# Side-chain swaps in a minibinder against a DUF2019 protein

The target was a DUF2019 domain-containing protein from Thermogutta sp.

Target sequence: MEINDLEKLVQDYRTAALQTGLWNDAENANQAHDRLHKLYKILRTTPEGQEAISRLMADSDPYVRLWAASHSLFWKPDDARKVLEQIAACGGLLGFDAEMVLKEFDAGRLTFDY

Starting binder: SEEEKLQLAIDAQKYKLLQMNSGDISEEELEARARELAYEYLRAAAEEQQGILDANAELPPEELAEVKKQTEEAVISNLEAYRDAYEAYLNQ

Folding the sequences together gives this model.
């Protein structure tokens, strides 16, 4: 995968993840979920794509951190769990989502294969 | 409308669970898990709204009522987004 292609895919991933948290635009949030999933399916196929997602676990935006950690569970489970636990400890609706991801992962049900 | 809100929350959790799982979940299990998660989601949303209202407690009553309305509308809009995504998923 060329570096310019990777950088664009990662930026698109970050933008889509951030847009899933936009509460005032339901149609955009649906489209953001679709784009994020498609970008995840592409990026997960290479080590550089996986690492690019995992670096976003340190992003300033909590929705970006949530998605990056949720996806990184499959290749960096120890690091991803710590991030999800930190988000869960903050509570609120985002914390609810982080707890749900952890519960599904711990039960062996988490796949993101659709 | 409280029943409608609960049904929106249930559908939203079904969508989230289907996005996370491989699809081996039975319809009965999906409904049961989604219903439990819907109650938890609505409780978490109410707690978050109360926190926002508490942080804005010094606002005039009319402005505080607007904050409350906006936070309620945000929860509903989020649930409707998930419900719409769920219906689109089912129609694929």
């Amino acid at each position: 995968m060329e570096i310019n292609d990777l950088e664009k895919l990662v930026q698109d991933y970050r933008t889509a993840a951030l847009q899933t948290g936009l509460w005032n635009d339901a149609e955009n949030a649906n489209q953001a979920h679709d784009r994020l999933h498609k970008l995840y399916k592409i990026l997960r196929t290479t080590p550089e794509g996986q690492e690019a997602i995992s670096r976003l676990m340190a992003d300033s935006d909590p929705y970006v951190r949530l998605w990056a950690a949720s996806h990184s569970l499959f290749w960096k489970p120890d690091d991803a769990r710590k991030v999800l636990e930190q988000i869960a400890a903050c509570g609120g609706l985002l914390g609810f989502d982080a707890e749900m991801v952890l519960k599904e992962f711990d039960a062996g049900r988490l796949t993101f294969d659709y | 409308s409280e029943e409608e809100k609960l049904q929106l929350a249930i559908d939203a959790q079904k969508y989230k669970l289907l996005q996370m799982n491989s699809g081996d979940i039975s319809e009965e299990e999906l409904e049961a898990r989604a219903r439990e998660l819907a109650y938890e989601y609505l409780r978490a949303a109410a707690e978050e709204q109360q926190g926002i209202l508490d942080a804005n407690a010094e606002l005039p009553p009319e402005e505080l009522a607007e904050v409350k309305k906006q936070t309620e509308e945000a929860v509903i809009s989020n649930l409707e987004a998930y419900r719409d995504a769920y219906e689109a998923y089912l129609n694929q």

All structures and binding effects described here were computed, and none was tested by experiment.

## Y15Q, M20L and Y39E

In the binder's first helix, Tyr15 grazed target His33 and Asp34, while Met20 lay against target Met100 and Leu110. Binder Tyr39, in the second helix, made no lasting contact. The variant's predicted affinity rose above that of the starting binder, and all three swaps were kept.

Gln15 hydrogen-bonded to target Asn30, and Glu39 stayed clear of the interface. Leu20 added side-chain packing against target Val101 and Phe112 and kept a backbone hydrogen bond to Thr111. Either the polar pairing or the fuller hydrophobic fit could have helped.

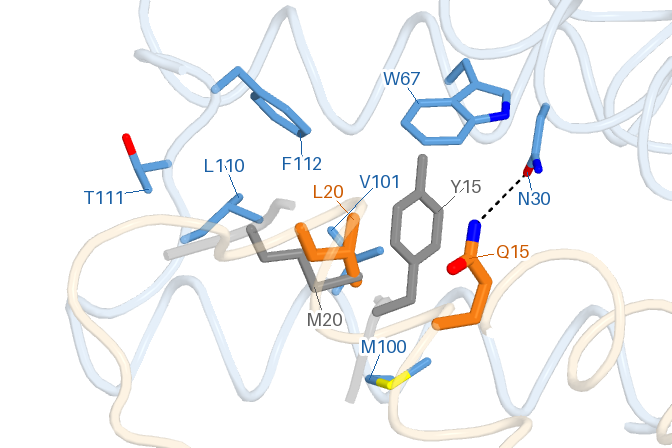
M20L and Y15Q near target Asn30, Met100, Val101 and Phe112, with old side chains gray, new ones orange and target residues blue. These views use one predicted model apiece and draw its polar contacts as dashes; only those that persist from model to model count as bonds in the text.

## L20M

This swap restored methionine where binder Leu20 sat among target Met100, Val101, Leu110 and Phe112. In terms of predicted binding, it was a step backward from the best design so far, and leucine stayed.

Met20 reached target Glu104 but lost Phe112. Branched leucine probably filled this hydrophobic pocket better, with less flexibility to surrender on binding.

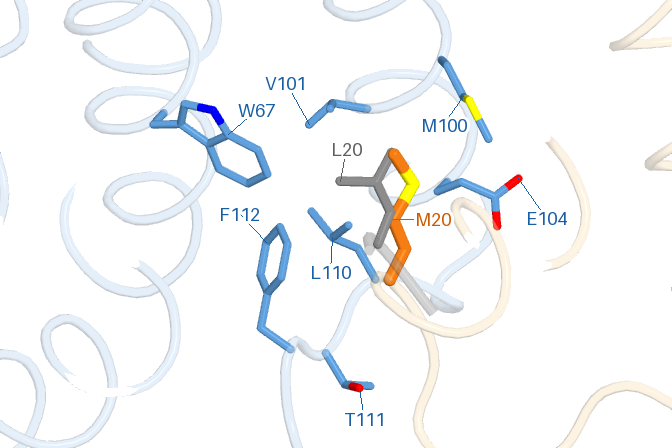
L20M among target Met100, Val101, Glu104, Leu110 and Phe112.

## L17Y, R33M and A44L

Binder Leu17 brushed target Met100 and Glu104, and binder Ala44 brushed Phe96. Binder Arg33 formed a salt bridge with target Glu104, close to the like-charged Arg109. Carrying these swaps, the design was probably a much weaker binder, and they were dropped.

The complex could not be modeled reliably, so no new contacts could explain the loss or identify the swap responsible.

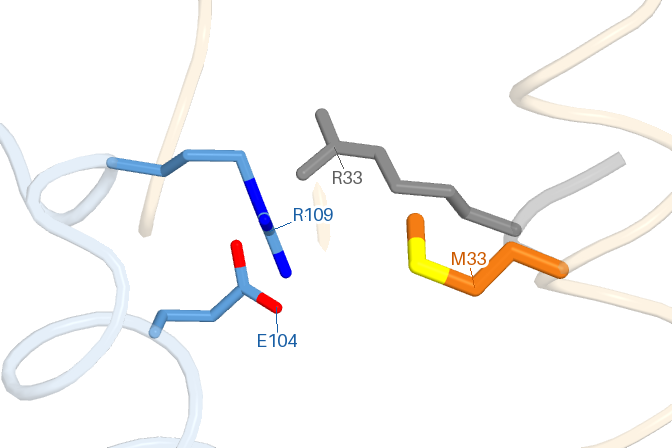
R33M with target Glu104 and Arg109.

## Y41F

Tyr41, in the binder's second helix, rested on target Leu93 and Phe96. Removing its hydroxyl seemed, in the prediction, to help binding greatly, and this variant became the best design so far.

Phe41 touched the same residues, so the contacts alone did not explain the gain. A plausible reason is that a hydroxyl pressed against a nonpolar surface gives up water without finding a replacement partner, a cost phenylalanine avoids.

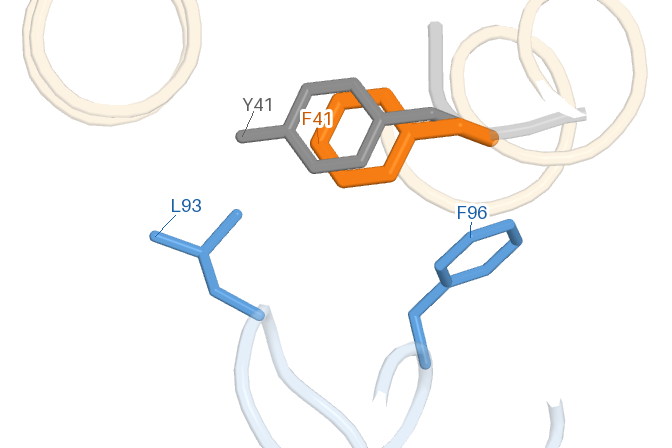
Y41F against target Leu93 and Phe96.

## L37A

One turn earlier, binder Leu37 leaned on target Met100. The L37A variant's affinity probably stayed level with that of the best design so far, which kept its leucine.

Ala37 only skimmed target Phe96 and Met100, suggesting that the larger side chain's packing had contributed little.

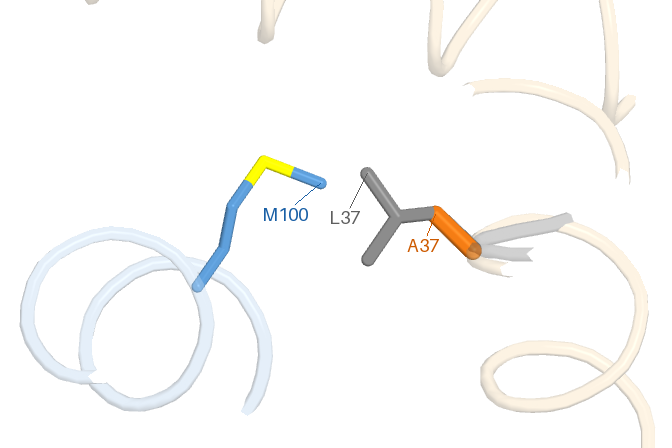
L37A beside target Met100.

## K16R, Q19Y and A85Y

Binder Lys16 formed a salt bridge with target Asp97 and lay against Met100. Binder Gln19 touched target His33 and had a backbone hydrogen bond with Tyr114, while Ala85, in the binder's third helix, had one with Asn30. For predicted binding, the combination was a long step backward and was discarded.

Arg16 kept lysine's contacts. Tyr19 packed against target His33 and Tyr114, and Tyr85 against Asn30, but both backbone bonds vanished, as did the bond from binder Gln15 to Asn30. The bulky rings may have disturbed this polar patch.

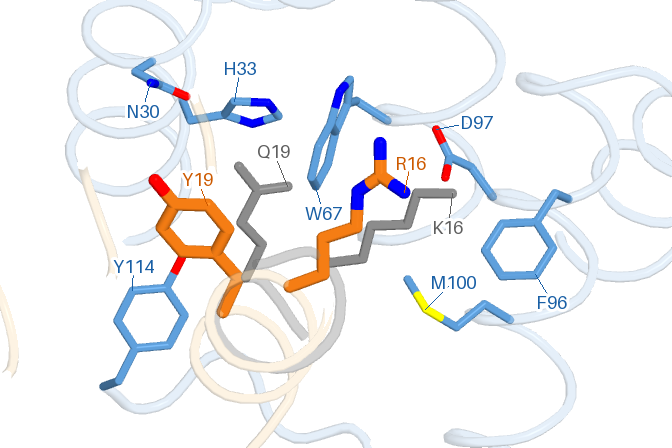
Q19Y and K16R with target His33, Asp97, Met100 and Tyr114.

## Q13Y, L20I and F41Y

Binder Gln13 lightly touched target Phe96 and Met100, Leu20 filled its hydrophobic pocket, and Phe41 covered target Leu93 and Phe96. With these swaps, the design was expected to be a far weaker binder and was set aside.

Tyr13 packed more closely and hydrogen-bonded to target Asp97, while Ile20 kept the pocket contacts and added Glu104. Despite these additions, restoring the hydroxyl at binder position 41 probably cost much, given its effect in isolation.

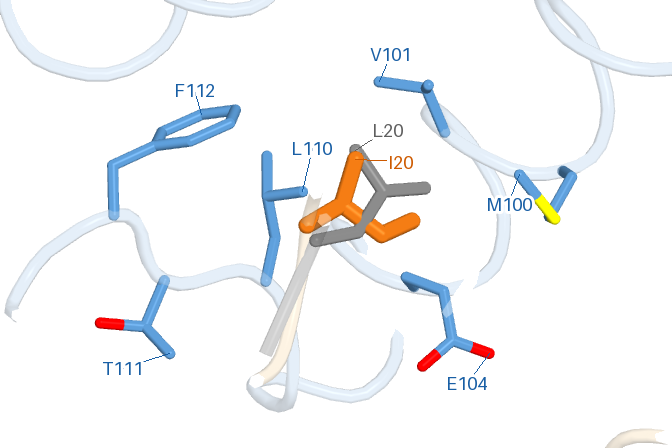
L20I among target Met100, Val101, Leu110 and Phe112.

## L37F, F41H and Y89H

Binder Leu37 met target Met100, Phe41 met Leu93 and Phe96, and Tyr89 grazed Asn30. Together the swaps seemed to hurt modeled binding, and none was kept.

Phe37 spread across target Phe96, Met100, Lys103 and Glu104, while both histidines retained their predecessors' contacts. His41 put a polar ring on a nonpolar patch, a likely liability, although its effect was not isolated.

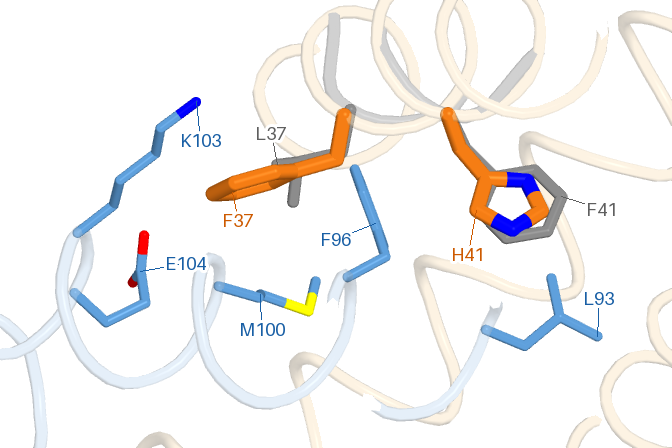
L37F and F41H with target Leu93, Phe96, Met100, Lys103 and Glu104.

## A85D

Binder Ala85 was linked to target Asn30 by a backbone hydrogen bond. The A85D variant's affinity probably sank below that of the best design so far, so alanine remained.

Asp85 packed against Asn30 and hydrogen-bonded to it, but binder Gln15 lost its own bond to that residue, and binder Tyr82 left target Trp23. The larger, charged side chain apparently disrupted more than it supplied.

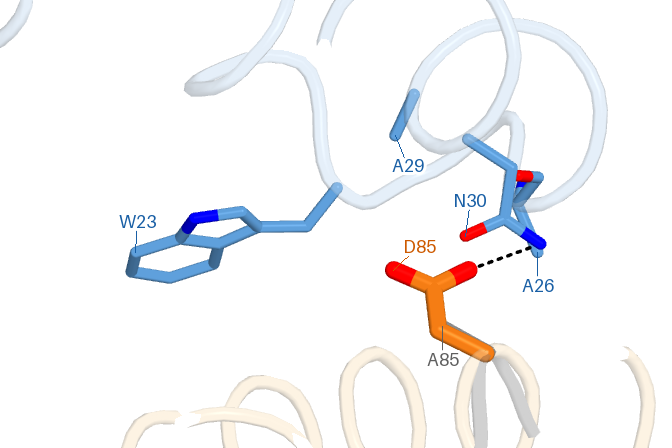
A85D near target Trp23, Ala26, Ala29 and Asn30.

## L17M

Binder Leu17 made only glancing contact with target Met100 and Glu104. In terms of computed binding, L17M was a major setback, and leucine was retained.

Met17 held no lasting contact with the target. So small a change in contacts did not explain so large a loss. Leucine may have helped organize the binder's own helices, though that was conjecture.

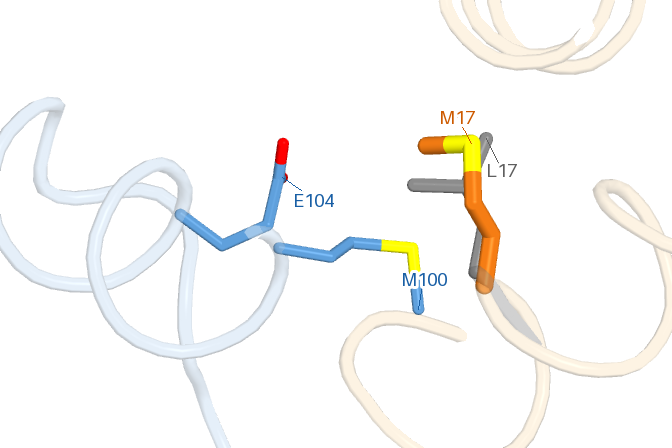
L17M near target Met100 and Glu104.

## L37I

Here an isomer replaced binder Leu37, the neighbor of target Met100. Carrying L37I, the design was probably no different a binder from the best design so far, and the swap was not adopted.

Ile37 packed against both Met100 and Phe96 of the target, and binder Ala44 also settled onto Phe96. As with alanine, the position appeared tolerant of changes in aliphatic packing.

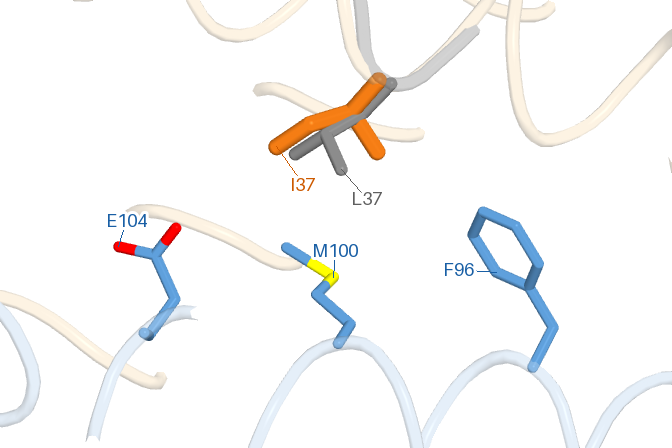
L37I beside target Phe96, Met100 and Glu104.

## K16R, L20F and F41V

Binder Lys16 paired with target Asp97, Leu20 occupied the pocket around Val101, and Phe41 spanned Leu93 and Phe96. The prediction suggested that these swaps hurt binding badly, and they were abandoned.

Arg16 preserved the salt bridge, and Phe20 reached target Trp67 as well, but Val41 lost Leu93. Valine may have been too short for its patch, or phenylalanine too large for the pocket.

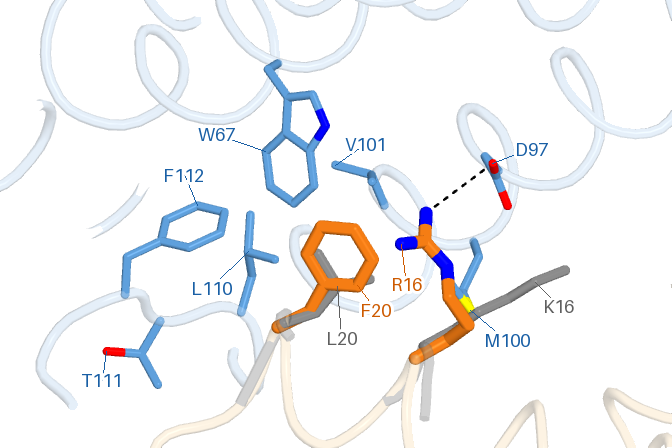
L20F and K16R with target Trp67, Asp97, Met100, Val101 and Phe112.

## E40Q, D84E and A85D

Binder Glu40 lay on target Phe96 and formed a salt bridge with Lys103. Binder Asp84 skimmed target Ala26, and Ala85 had its backbone bond with Asn30. The variant's affinity probably fell far below that of the best design so far, which stood unchanged.

Gln40 kept the packing but lost the salt bridge, Glu84 made only faint contacts, and Asp85 again coincided with loss of the Gln15 bond. A85D had been unfavorable alone, and neutralizing Glu40 may have deepened the loss.

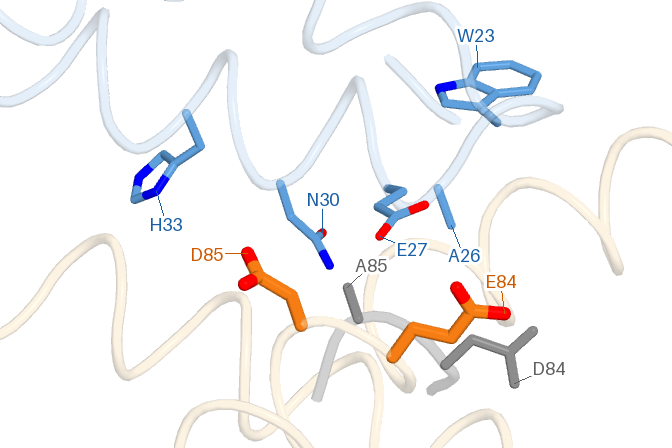
A85D and D84E near target Ala26, Glu27 and Asn30.

## L20M, E40Q and F41Y

These swaps altered binder Leu20 in the pocket, Glu40 opposite target Lys103, and Phe41 over Leu93 and Phe96. In predicted binding they marked a steep decline and were not carried forward.

Met20 lost target Phe112, Gln40 lost the salt bridge, and Tyr41 brought back the hydroxyl. Methionine and tyrosine had each fared worse in single comparisons, so the cost of E40Q remained uncertain.

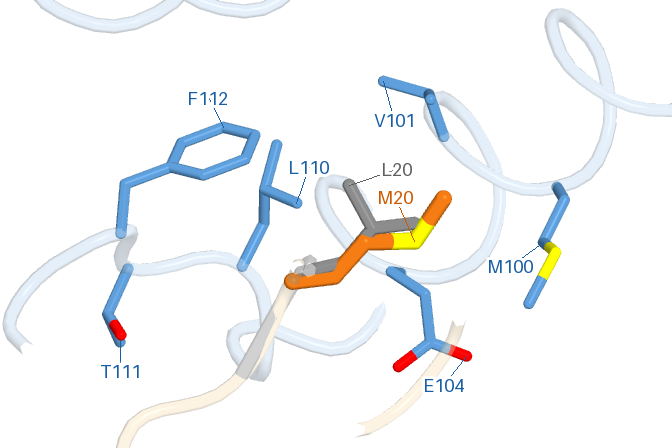
L20M with target Met100, Val101, Leu110 and Phe112.

## A81L

Ala81, in the binder's third helix, sat against target Trp23. Carrying A81L, the design probably bound about as well as the best design so far, and alanine stayed.

Leu81 touched the same tryptophan and found no new partner, so the extra bulk seemed to be accommodated without benefit.

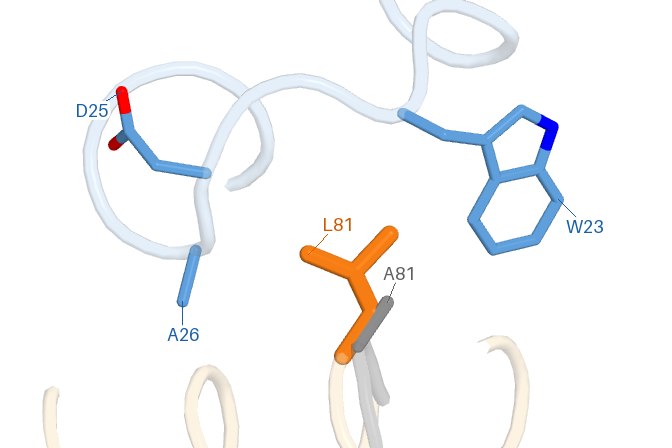
A81L near target Trp23, Asp25 and Ala26.

## D11H, E40K and A85E

Binder Asp11 had no regular target partner, whereas Glu40 paired with target Lys103 and Ala85 bonded to Asn30. The set seemed to hurt modeled binding severely and was discarded.

His11 remained uninvolved. Lys40 now faced the positive target Lys103, Glu85 approached the negative target Asp34, and binder Gln15 lost its bond to Asn30. Repulsion at either site could have contributed.

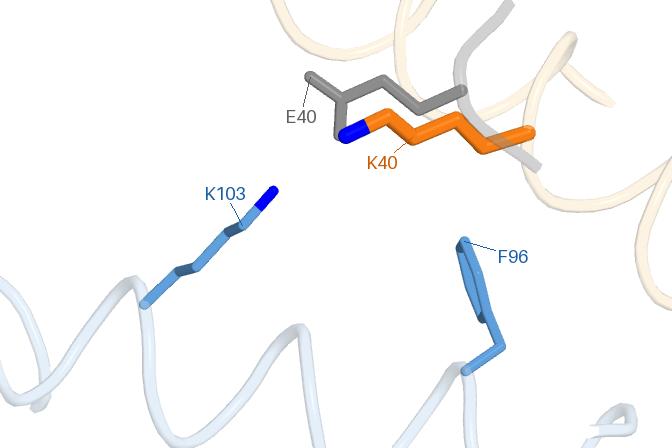
E40K with target Phe96 and Lys103.

## L17H, L20M and L37F

Binder Leu17, Leu20 and Leu37 all bordered target Met100, with Leu17 barely in contact. This variant's affinity probably dropped well below that of the best design so far, and the leucines stayed.

His17 remained peripheral, Met20 kept the pocket contacts, including Phe112 this time, and Phe37 extended to target Lys103 and Glu104. The contacts offered little explanation, but single swaps had already favored leucine over methionine at binder positions 17 and 20.

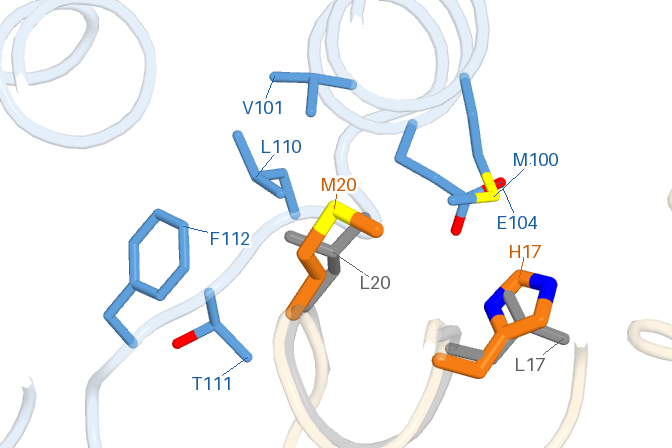
L20M and L17H with target Met100, Val101, Glu104 and Phe112.

## L18I, S22G and R33E

Binder Leu18 grazed target Tyr114, and the binder's loop residue Ser22 grazed Thr111 and Tyr114. Binder Arg33 paired with target Glu104 but lay against Arg109. In terms of predicted binding, these swaps improved on the best design so far, and all were kept.

Ile18 and Gly22 still touched only lightly. Glu33 exchanged partners, forming a salt bridge with Arg109 while sitting near the like-charged Glu104. Elsewhere, binder Gln19 bonded to target Asn30 and binder Leu20 reached Trp67. The reversed charge may have suited this edge better, or glycine may have eased the loop, but no swap could be credited individually.

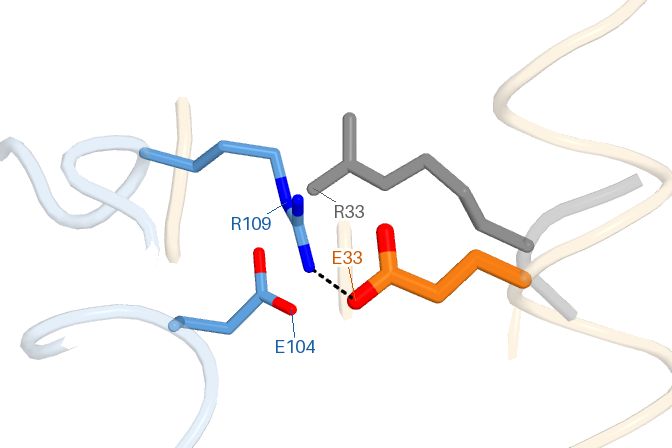
R33E with target Glu104 and Arg109.

## The resulting design

The best design overall carried Y15Q, L18I, M20L, S22G, R33E, Y39E and Y41F. It had a confidently modeled interface and was predicted to bind far better than the starting binder.

Final binder: SEEEKLQLAIDAQKQKLIQLNGGDISEEELEAEARELAEEFLRAAAEEQQGILDANAELPPEELAEVKKQTEEAVISNLEAYRDAYEAYLNQ

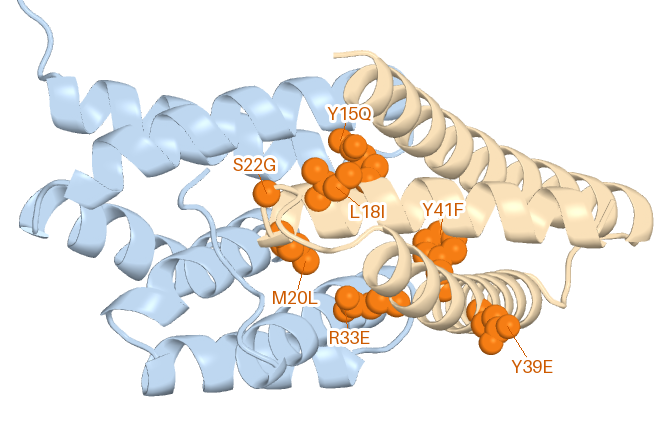
The whole final complex, with the target pale blue, the binder pale orange and side chains that differ from the start as orange spheres.

## What this target wanted from a binder

The predictions favored two hydrophobic anchors. Binder Leu20 filled the pocket formed by target Trp67, Met100, Val101, Leu110 and Phe112, with its backbone bonded to Thr111. Binder Phe41 covered target Leu93 and Phe96, where a nonpolar ring did much better than tyrosine. Binder Leu17 also mattered despite its modest contact, whereas positions 37 and 81 tolerated the aliphatic swaps tried.

Around these anchors, the favored design placed binder Lys16 against target Asp97, Glu33 against Arg109, Glu40 on Phe96, and Gln15 and Gln19 against Asn30, with a small alanine at position 85. Apart from the alanine, these choices were not tested singly.

The predictions argued against methionine at binder positions 17 and 20, a hydroxyl at 41 and aspartate at 85. Less directly, they disfavored polar or short side chains at 41, other large residues at 85 and loss of the negative charge at 40. Additional contacts were no guarantee of better predicted binding.